Side-chain changes in a nanobody designed against a fern Bet v I domain protein

A histidine in one of the target's helices, touched by both CDR2 and CDR3 of the starting nanobody, marked the binding site. The target was a Bet v I/Major latex protein domain-containing protein from Ceratopteris richardii. All structures and binding outcomes came from prediction, and none was measured experimentally.

Target sequence: MALSMTVAIELKVPAEILWETIKTPEIVPKVMPDYVAACEFIEGDGSAGSLRLMKFGPAAAHFVTFSKERIEMVDDAAQKLAYSVIEGELLNHFKSYRVFLEVAKAEDQNGCVVNWALEYEPVDPNMPPPEISKEGAVGTFKAIEAYLLASSLQG

Starting nanobody: QVQLVESGGGSVQAGGSLRLSCAASGSISSFYAMAWFRQAPGKGREGVAVIDYKKNYADAVKGRFTISQDNAKNTLYLQMNSLKPEDTAMYYCAAIPKEGLYLGFADFSKLNYWGQGTQVTVSS

Folding the sequences together gives this model.
């Protein structure tokens, strides 16, 4: 039985810039090198069917080592992306773990909203909603925002 | 409501042993895992040992440290043998949601419980 949770994450960067940034998995270790040592496609080019390998860094690595993620959908026009975790220690507590992302324009054209959703099935059906997954998503996008804002400083 | 209080730290010479204790006040959900972390001066906090469906240890301490739990006394232990100067750190007891143990971003979580820490100093 699949359960779901969502969060809307407001960022102060344009939607198109954020979208192009997050399609490149190497952004993750760049913005959070203590937590993610490497993130790259090991199969495919990032389109649907591609396989992404995430290797965790020293801040995370003592109990978790890697995650393999299958890209299930990429819609550039709608700025939507979906992926599933198919291998890794995360699956010790999840039978399934699927993430959906949409990057929407904010009313202020200087910003965007990331609509993040998780569909999951816990190994223990009584597990509380996984709020820590939501907090991790918020933290990741805030780190990407900070990187992009710092990178826009020229001259 | 839940408080974690560490004790048993101190100064020892290399090769010595210490036993850390962590007393929990209050009820901790069965969906939390009990763990030890440590933080050396100028470094980030790192995982040392955790009890989940089994005991897991950081590579640096495997074979030297043993985590255990006494549910009747609501107490978590870390037996530290063959101590090295590199083990010098503040040691923290933690309760971490099980779904977050393997997420890779546990340090972003506001949902963990942490003790105040106990200092371990290992002199050469």
């Amino acid at each position: 039985m699949a359960l779901s949770m969502t969060v809307a994450i407001e960022l102060k960067v344009p939607a198109e810039i954020l979208w192009e940034t997050i399609k490149t998995p190497e952004i993750v270790p760049k913005v959070m090198p203590d937590y993610v040592a490497a993130c790259e496609f090991i199969e495919g080019d990032g389109s649907a069917g591609s396989l992404r390998l995430m290797k965790f860094g020293p801040a995370a690595a003592h109990f978790v080592t890697f995650s393999k993620e299958r890209i299930e959908m990429v819609d550039d026009a709608a700025q939507k992306l979906a992926y599933s975790v198919i291998e890794g220690e995360l699956l010790n507590h999840f039978k399934s773990y699927r993430v959906f992302l949409e990057v929407a324009k904010a009313e202020d054209q200087n910003g965007c909203v990331v609509n993040w959703a998780l569909e999951y099935e816990p190994v223990d059906p009584n597990m509380p909603p996984p709020e820590i997954s939501k907090e991790g998503a918020v933290g990741t996008f805030k780190a990407i925002e900070a990187y992009l804002l710092a990178s826009s400083l020229q001259g | 409501q839940v408080q974690l209080v560490e004790s048993g730290g101190g100064s020892v010479q290399a090769g010595g042993s210490l036993r850390l204790s962590c007393a929990a006040s209050g009820s901790i959900s069965s969906f939390y895992a009990m763990a030890w972390f440590r933080q050396a001066p100028g470094k980030g906090r790192e995982g040392v040992a955790v009890i989940d469906y089994k005991k897991n240890y950081a590579d640096a301490v495997k074979g030297r440290f043993t985590i255990s739990q006494d549910n009747a006394k609501n107490t978590l232990y870390l037996q530290m043998n063959s101590l090295k100067p590199e083990d010098t750190a503040m040691y923290y007891c933690a309760a971490i949601p099980k779904e977050g143990l393997y997420l890779g971003f546990a340090d972003f979580s506001k949902l963990n419980y942490w003790g105040q820490g106990t200092q371990v100093t290992v002199s050469s």

Residues were numbered sequentially along each chain, without an antibody scheme. The starting design was the first lead, and each step mutated the current lead and was compared with it.

In step 1, the predicted grip of the Y53S/Y102M/A106W variant loosened greatly. In CDR2, Tyr53 had hydrogen-bonded to target Asn92, whereas serine made no lasting contact. In CDR3, Tyr102 had spanned target Phe63, Val64, Glu89, Asn92 and His93, while methionine reached only Glu89, Leu90 and His93. Trp106 found target Ala60, but this apparently did not make up for the lost aromatic rings.

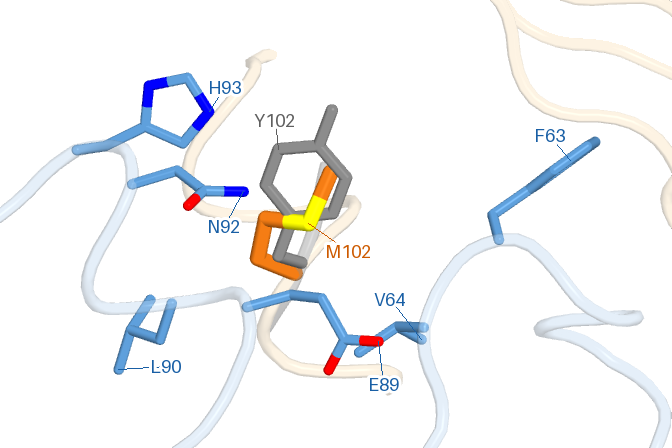
Y102M near target Phe63, Glu89 and His93, with the old side chain gray, the new one orange and target residues blue. Dashes in these pictures mark polar contacts in a single prediction; the description keeps to bonds found in a majority of the models.

Step 2 introduced G104M/L111P/N112M in CDR3, and the predicted hold became far looser. No reliable complex was modelled. Gly104 had grazed target Tyr35, Phe56, Ala60 and Val64, Leu111 had rested on target Glu131, and Asn112 had lacked a regular partner. Methionine may have crowded position 104, or proline may have distorted the loop.

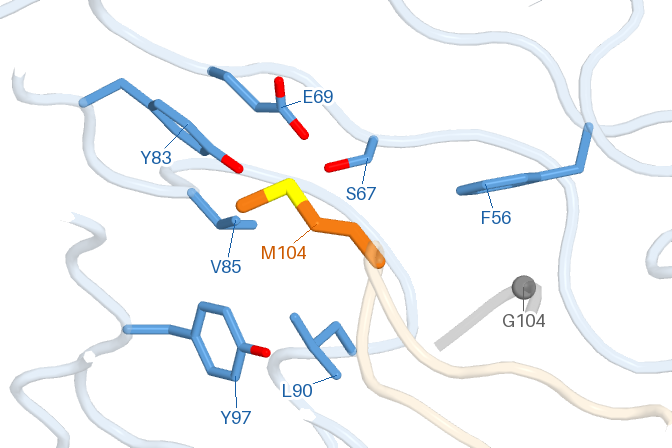
G104M near target Phe56, Leu90 and Tyr97, with the variant laid onto the earlier pose.

The E99S/G104A form, in step 3, was predicted to grip more tightly and became the current lead. Ser99 kept the glutamate's contacts with target Phe94, Met127 and Pro130, giving up Ile132. Ala104 settled against target Phe56, which glycine had only brushed, and binder Asn56 gained target Phe63. Removing a charge from nonpolar surroundings and filling a small gap with a methyl group could both have helped.

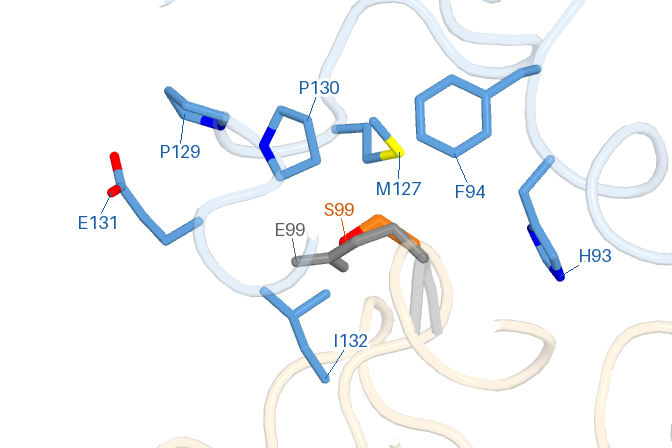
E99S among target Phe94, Met127, Pro130 and Ile132.

In step 4, the binder with L101Y/F105W was a weaker predicted hit than the current lead. Both mutations lay in CDR3. Leu101 had touched target Phe63, which tyrosine did not. Phe105 had lain against target Met32, Tyr35 and Gly136, and tryptophan lost Tyr35. Binder Pro97 gained target Ile132, but binder Asp52 and Leu103 lost packing with target His93 and Leu90, respectively, suggesting that the larger rings shifted their neighbours.

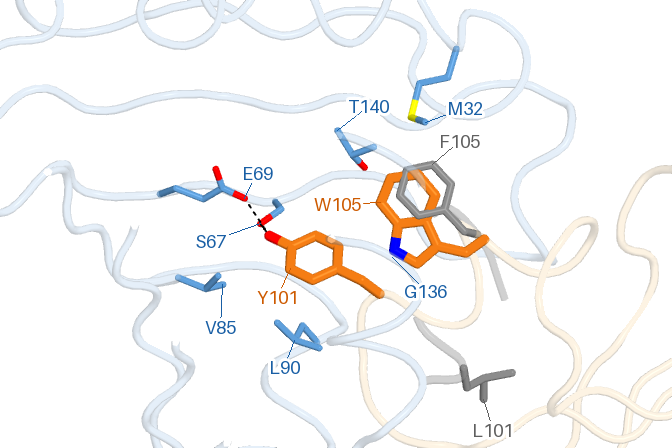
F105W and L101Y with target Met32, Leu90, Gly136 and Thr140.

Step 5 tested N56W/Y57S/F105D, and computed affinity fell sharply. In CDR2, Trp56 lost the asparagine's contact with target Phe63, and position 57 had no consistent partner before or after. The binder adopted a different pose, in which Asp105 formed a salt bridge with target Lys30. A carboxylate was probably ill suited to the largely nonpolar patch that Phe105 had occupied.

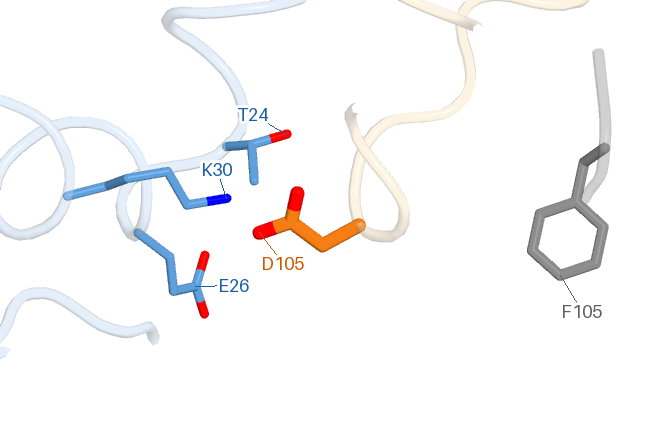
F105D near target Thr24, Glu26 and Lys30, with the old binder laid onto the new pose.

The A58G/S99A/G100M variant of step 6 was expected to bind much less tightly than the current lead. It had no dependable placement on the target. Binder Ala58 had touched target His62, Ser99 had sat by target Phe94, Met127 and Pro130, and Gly100 had skimmed target Ile132. The loss of a methyl or hydroxyl group, or the added bulk at position 100, could have been responsible.

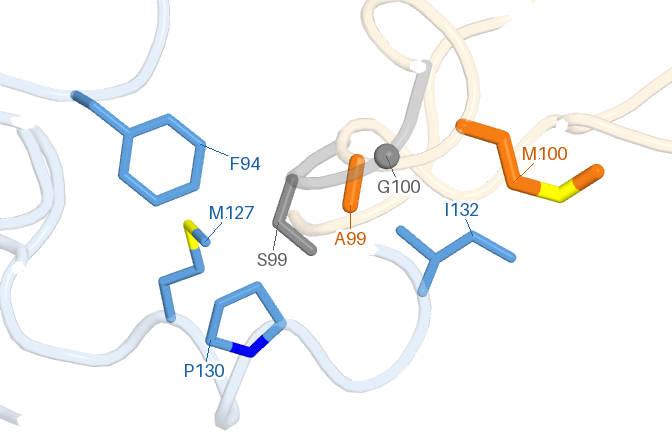
S99A and G100M beside target Phe94, Met127, Pro130 and Ile132.

With F31S/Y102K in step 7, the modelled grip slackened greatly, and the binding position became uncertain. Phe31 in CDR1 had covered target loop residues Asp124, Asn126, Met127 and Pro128, a surface probably too broad for serine. Lysine at 102 replaced the ring that had bridged target Phe63 and His93 with a flexible, charged chain.

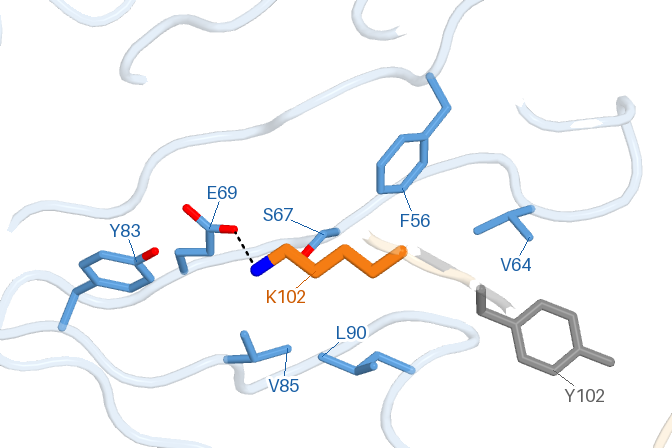
Y102K near target Phe56, Val64, Glu69 and Leu90.

Step 8 made the change G100Y/F108Y/S109Y, and the predicted effect was a far looser hold. No trustworthy pose emerged. Phe108 had leaned on target Tyr35, while Ser109 had touched target Ile132 and hydrogen-bonded to Glu135. Large rings in place of Gly100 and Ser109 may have overfilled the space between CDR3 and target Ile132.

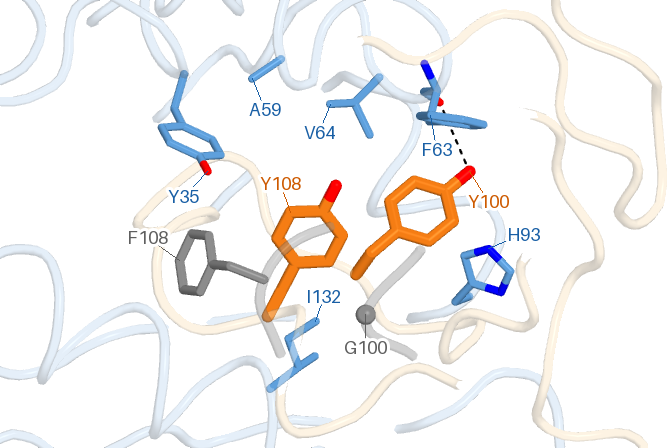
G100Y and F108Y near target Tyr35, Phe63 and Ile132.

The Y53L/G100A/D107S form, in step 9, gripped more tightly in the prediction and became the current lead. Leu53 gave up the hydrogen bond to target Asn92 but lay against both Asn92 and His93. Since serine had reached neither, nonpolar bulk seemed more useful here than a hydroxyl. Ala100 still only grazed target Ile132, and Ser107 lost the aspartate's faint contacts with target Tyr35 and Ala59. Binder Ser99 gained a hydrogen bond to the backbone of target Pro128, and Phe105 reached target Ile132. Binder Asn56 and Leu111 left target Phe63 and Ile132, respectively. No single mutation could be credited.

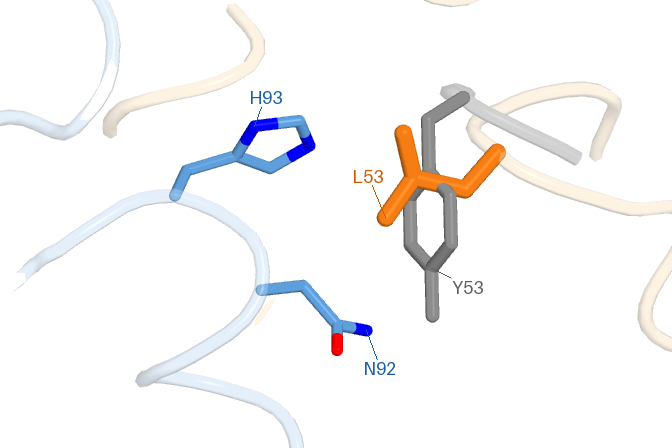
Y53L beside target Asn92 and His93.

In step 10, the binder with L103W/K110Y was computed to be a weaker hit than the current lead. Trp103 touched target Leu90 and Ile132, as leucine had, and Tyr110 rested on target Glu135, which lysine had merely approached. Binder Ala100 drew closer to target Ile132, but Ser99 lost its hydrogen bond to target Pro128. The added bulk may have nudged CDR3 out of position.

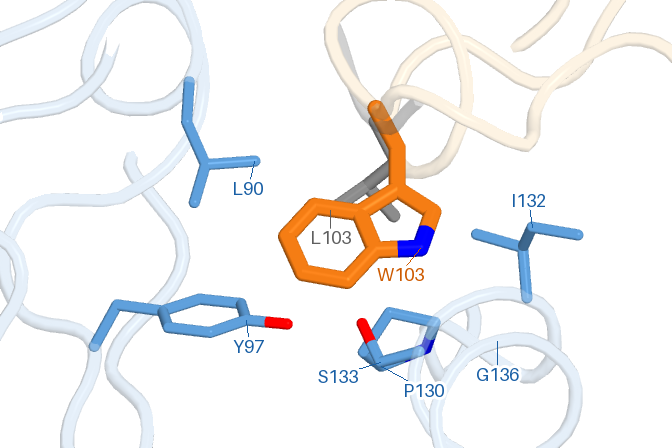
L103W among target Leu90, Tyr97 and Ile132.

Step 11 tested D52F/F105Y, and predicted affinity dropped far below that of the current lead. The complex could not be modelled with confidence. Asp52 in CDR2 had hydrogen-bonded to target His93, which a phenylalanine side chain could not do. Tyrosine at 105 added a hydroxyl to a ring that had nestled among target Met32, Tyr35, Ile132 and Gly136, possibly with no room for it.

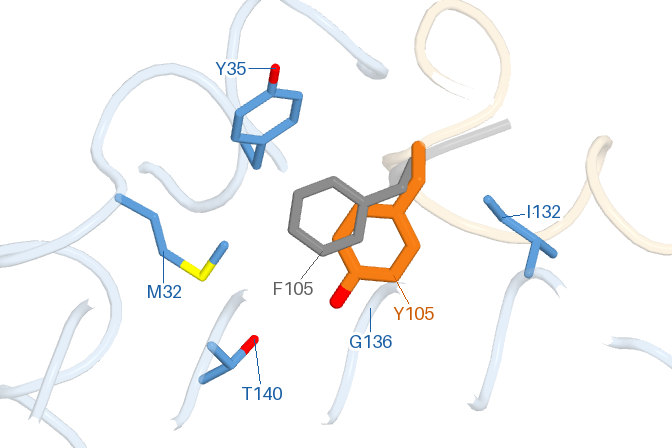
F105Y among target Met32, Tyr35, Ile132 and Gly136.

The D52Q/L103A/A104M variant of step 12 was expected to bind far less tightly. Its pose was also unresolved. Glutamine lengthened and neutralized the partner of target His93, and alanine cut back the side chain that had reached target Leu90 and Ile132. Methionine replaced the methyl group against target Phe56, where space was perhaps limited, consistent with step 2.

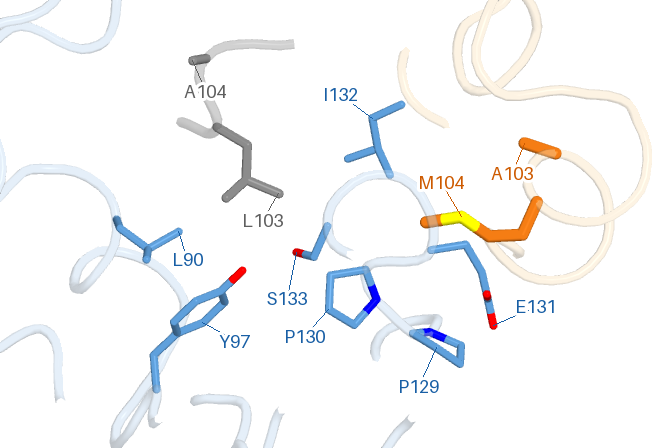
A104M and L103A near target Leu90, Tyr97 and Ile132, with the variant laid onto the earlier pose.

In step 13, the computed grip of the D52N/S99D variant loosened greatly, and no credible pose remained. Asn52 kept the shape of aspartate but lacked its charge, which may have mattered to target His93. Asp99 put a negative charge back beside target Met127 and Pro130 and could not normally donate the hydrogen bond that serine had made to the Pro128 backbone.

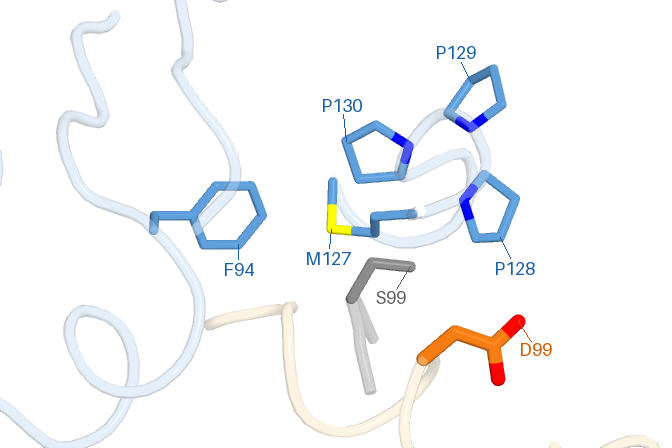
S99D beside target Met127, Pro128 and Pro130.

Step 14 introduced F31L/S107I, which tightened the predicted hold and gave a new current lead. Leu31 kept the phenylalanine's contacts with target Asp124, Asn126, Met127 and Pro128, so an aromatic ring appeared unnecessary. Ile107, like serine, had no persistent target partner. Binder Lys98 gained target Met127 and Leu111 gained target Pro128, while Ser99 left target Pro130. The binder may have seated better against this loop, although the contacts did not show which mutation was responsible.

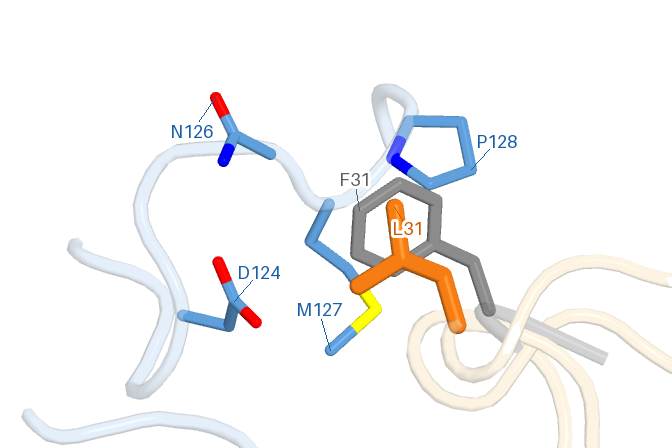
F31L against target Asp124, Asn126, Met127 and Pro128.

The D52S/F108L form, in step 15, was predicted to grip much less tightly. Ser52 lost the contact with target His93, whereas Leu108 still touched target Tyr35, as phenylalanine had. Binder Glu46, Tyr102 and Ile107 gained target Pro58, Leu90 and Tyr35, respectively, but Leu31 pulled away from target Asp124, Asn126 and Met127. Losing the bond to His93 may have let the binder tilt.

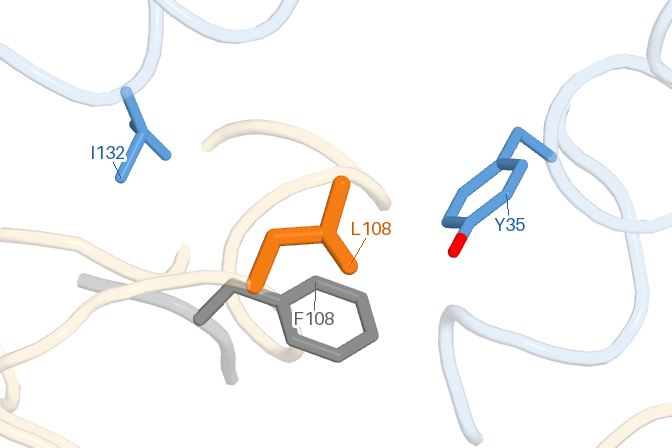
F108L beside target Tyr35 and Ile132.

The best design overall was the lead from step 14, which carried F31L/Y53L/E99S/G100A/G104A/D107I relative to the start. It was predicted to bind far better than the starting nanobody, with a confidently modelled interface.

Final nanobody: QVQLVESGGGSVQAGGSLRLSCAASGSISSLYAMAWFRQAPGKGREGVAVIDLKKNYADAVKGRFTISQDNAKNTLYLQMNSLKPEDTAMYYCAAIPKSALYLAFAIFSKLNYWGQGTQVTVSS

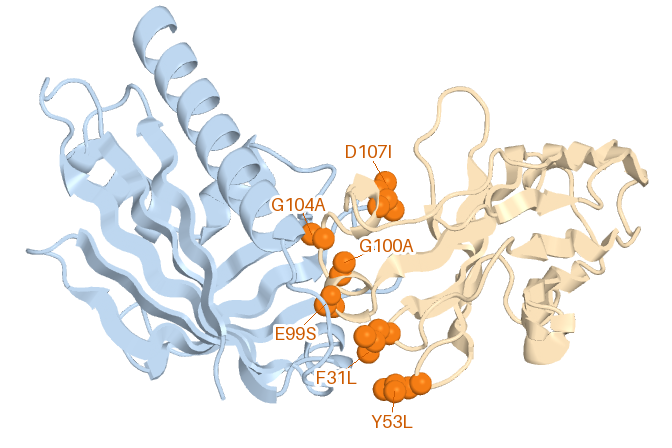
The final complex, with the target pale blue, the binder pale orange and side chains that differ from the start as orange spheres.

The predictions favored a mostly nonpolar interface with a few well-placed hydrogen bonds, although mutations were always combined and individual preferences remained inferences. Target His93 was best served by binder Asp52, flanked by Leu53 and Lys98, and every variant that replaced the aspartate fared far worse. Binder Tyr102 linked this helix to target Phe63, which also met binder Ala35, Phe37 and Val50, while the backbone of binder Gly47 bonded to target His62. In CDR3, the models favored leucine at 103 against target Leu90, Tyr97 and Ile132, phenylalanine at 105 against Met32, Tyr35, Ile132 and Gly136, and phenylalanine at 108 against Tyr35. The target loop around Met127 and Pro128 suited a medium-sized hydrophobic residue at binder position 31 and a small hydrogen-bond donor at 99. Alanine was the preferred size at 100 and 104. The predictions argued against bulk at those two positions, negative charge at 99 or 105, larger side chains at 103 or 105, and loss of the ring at 102.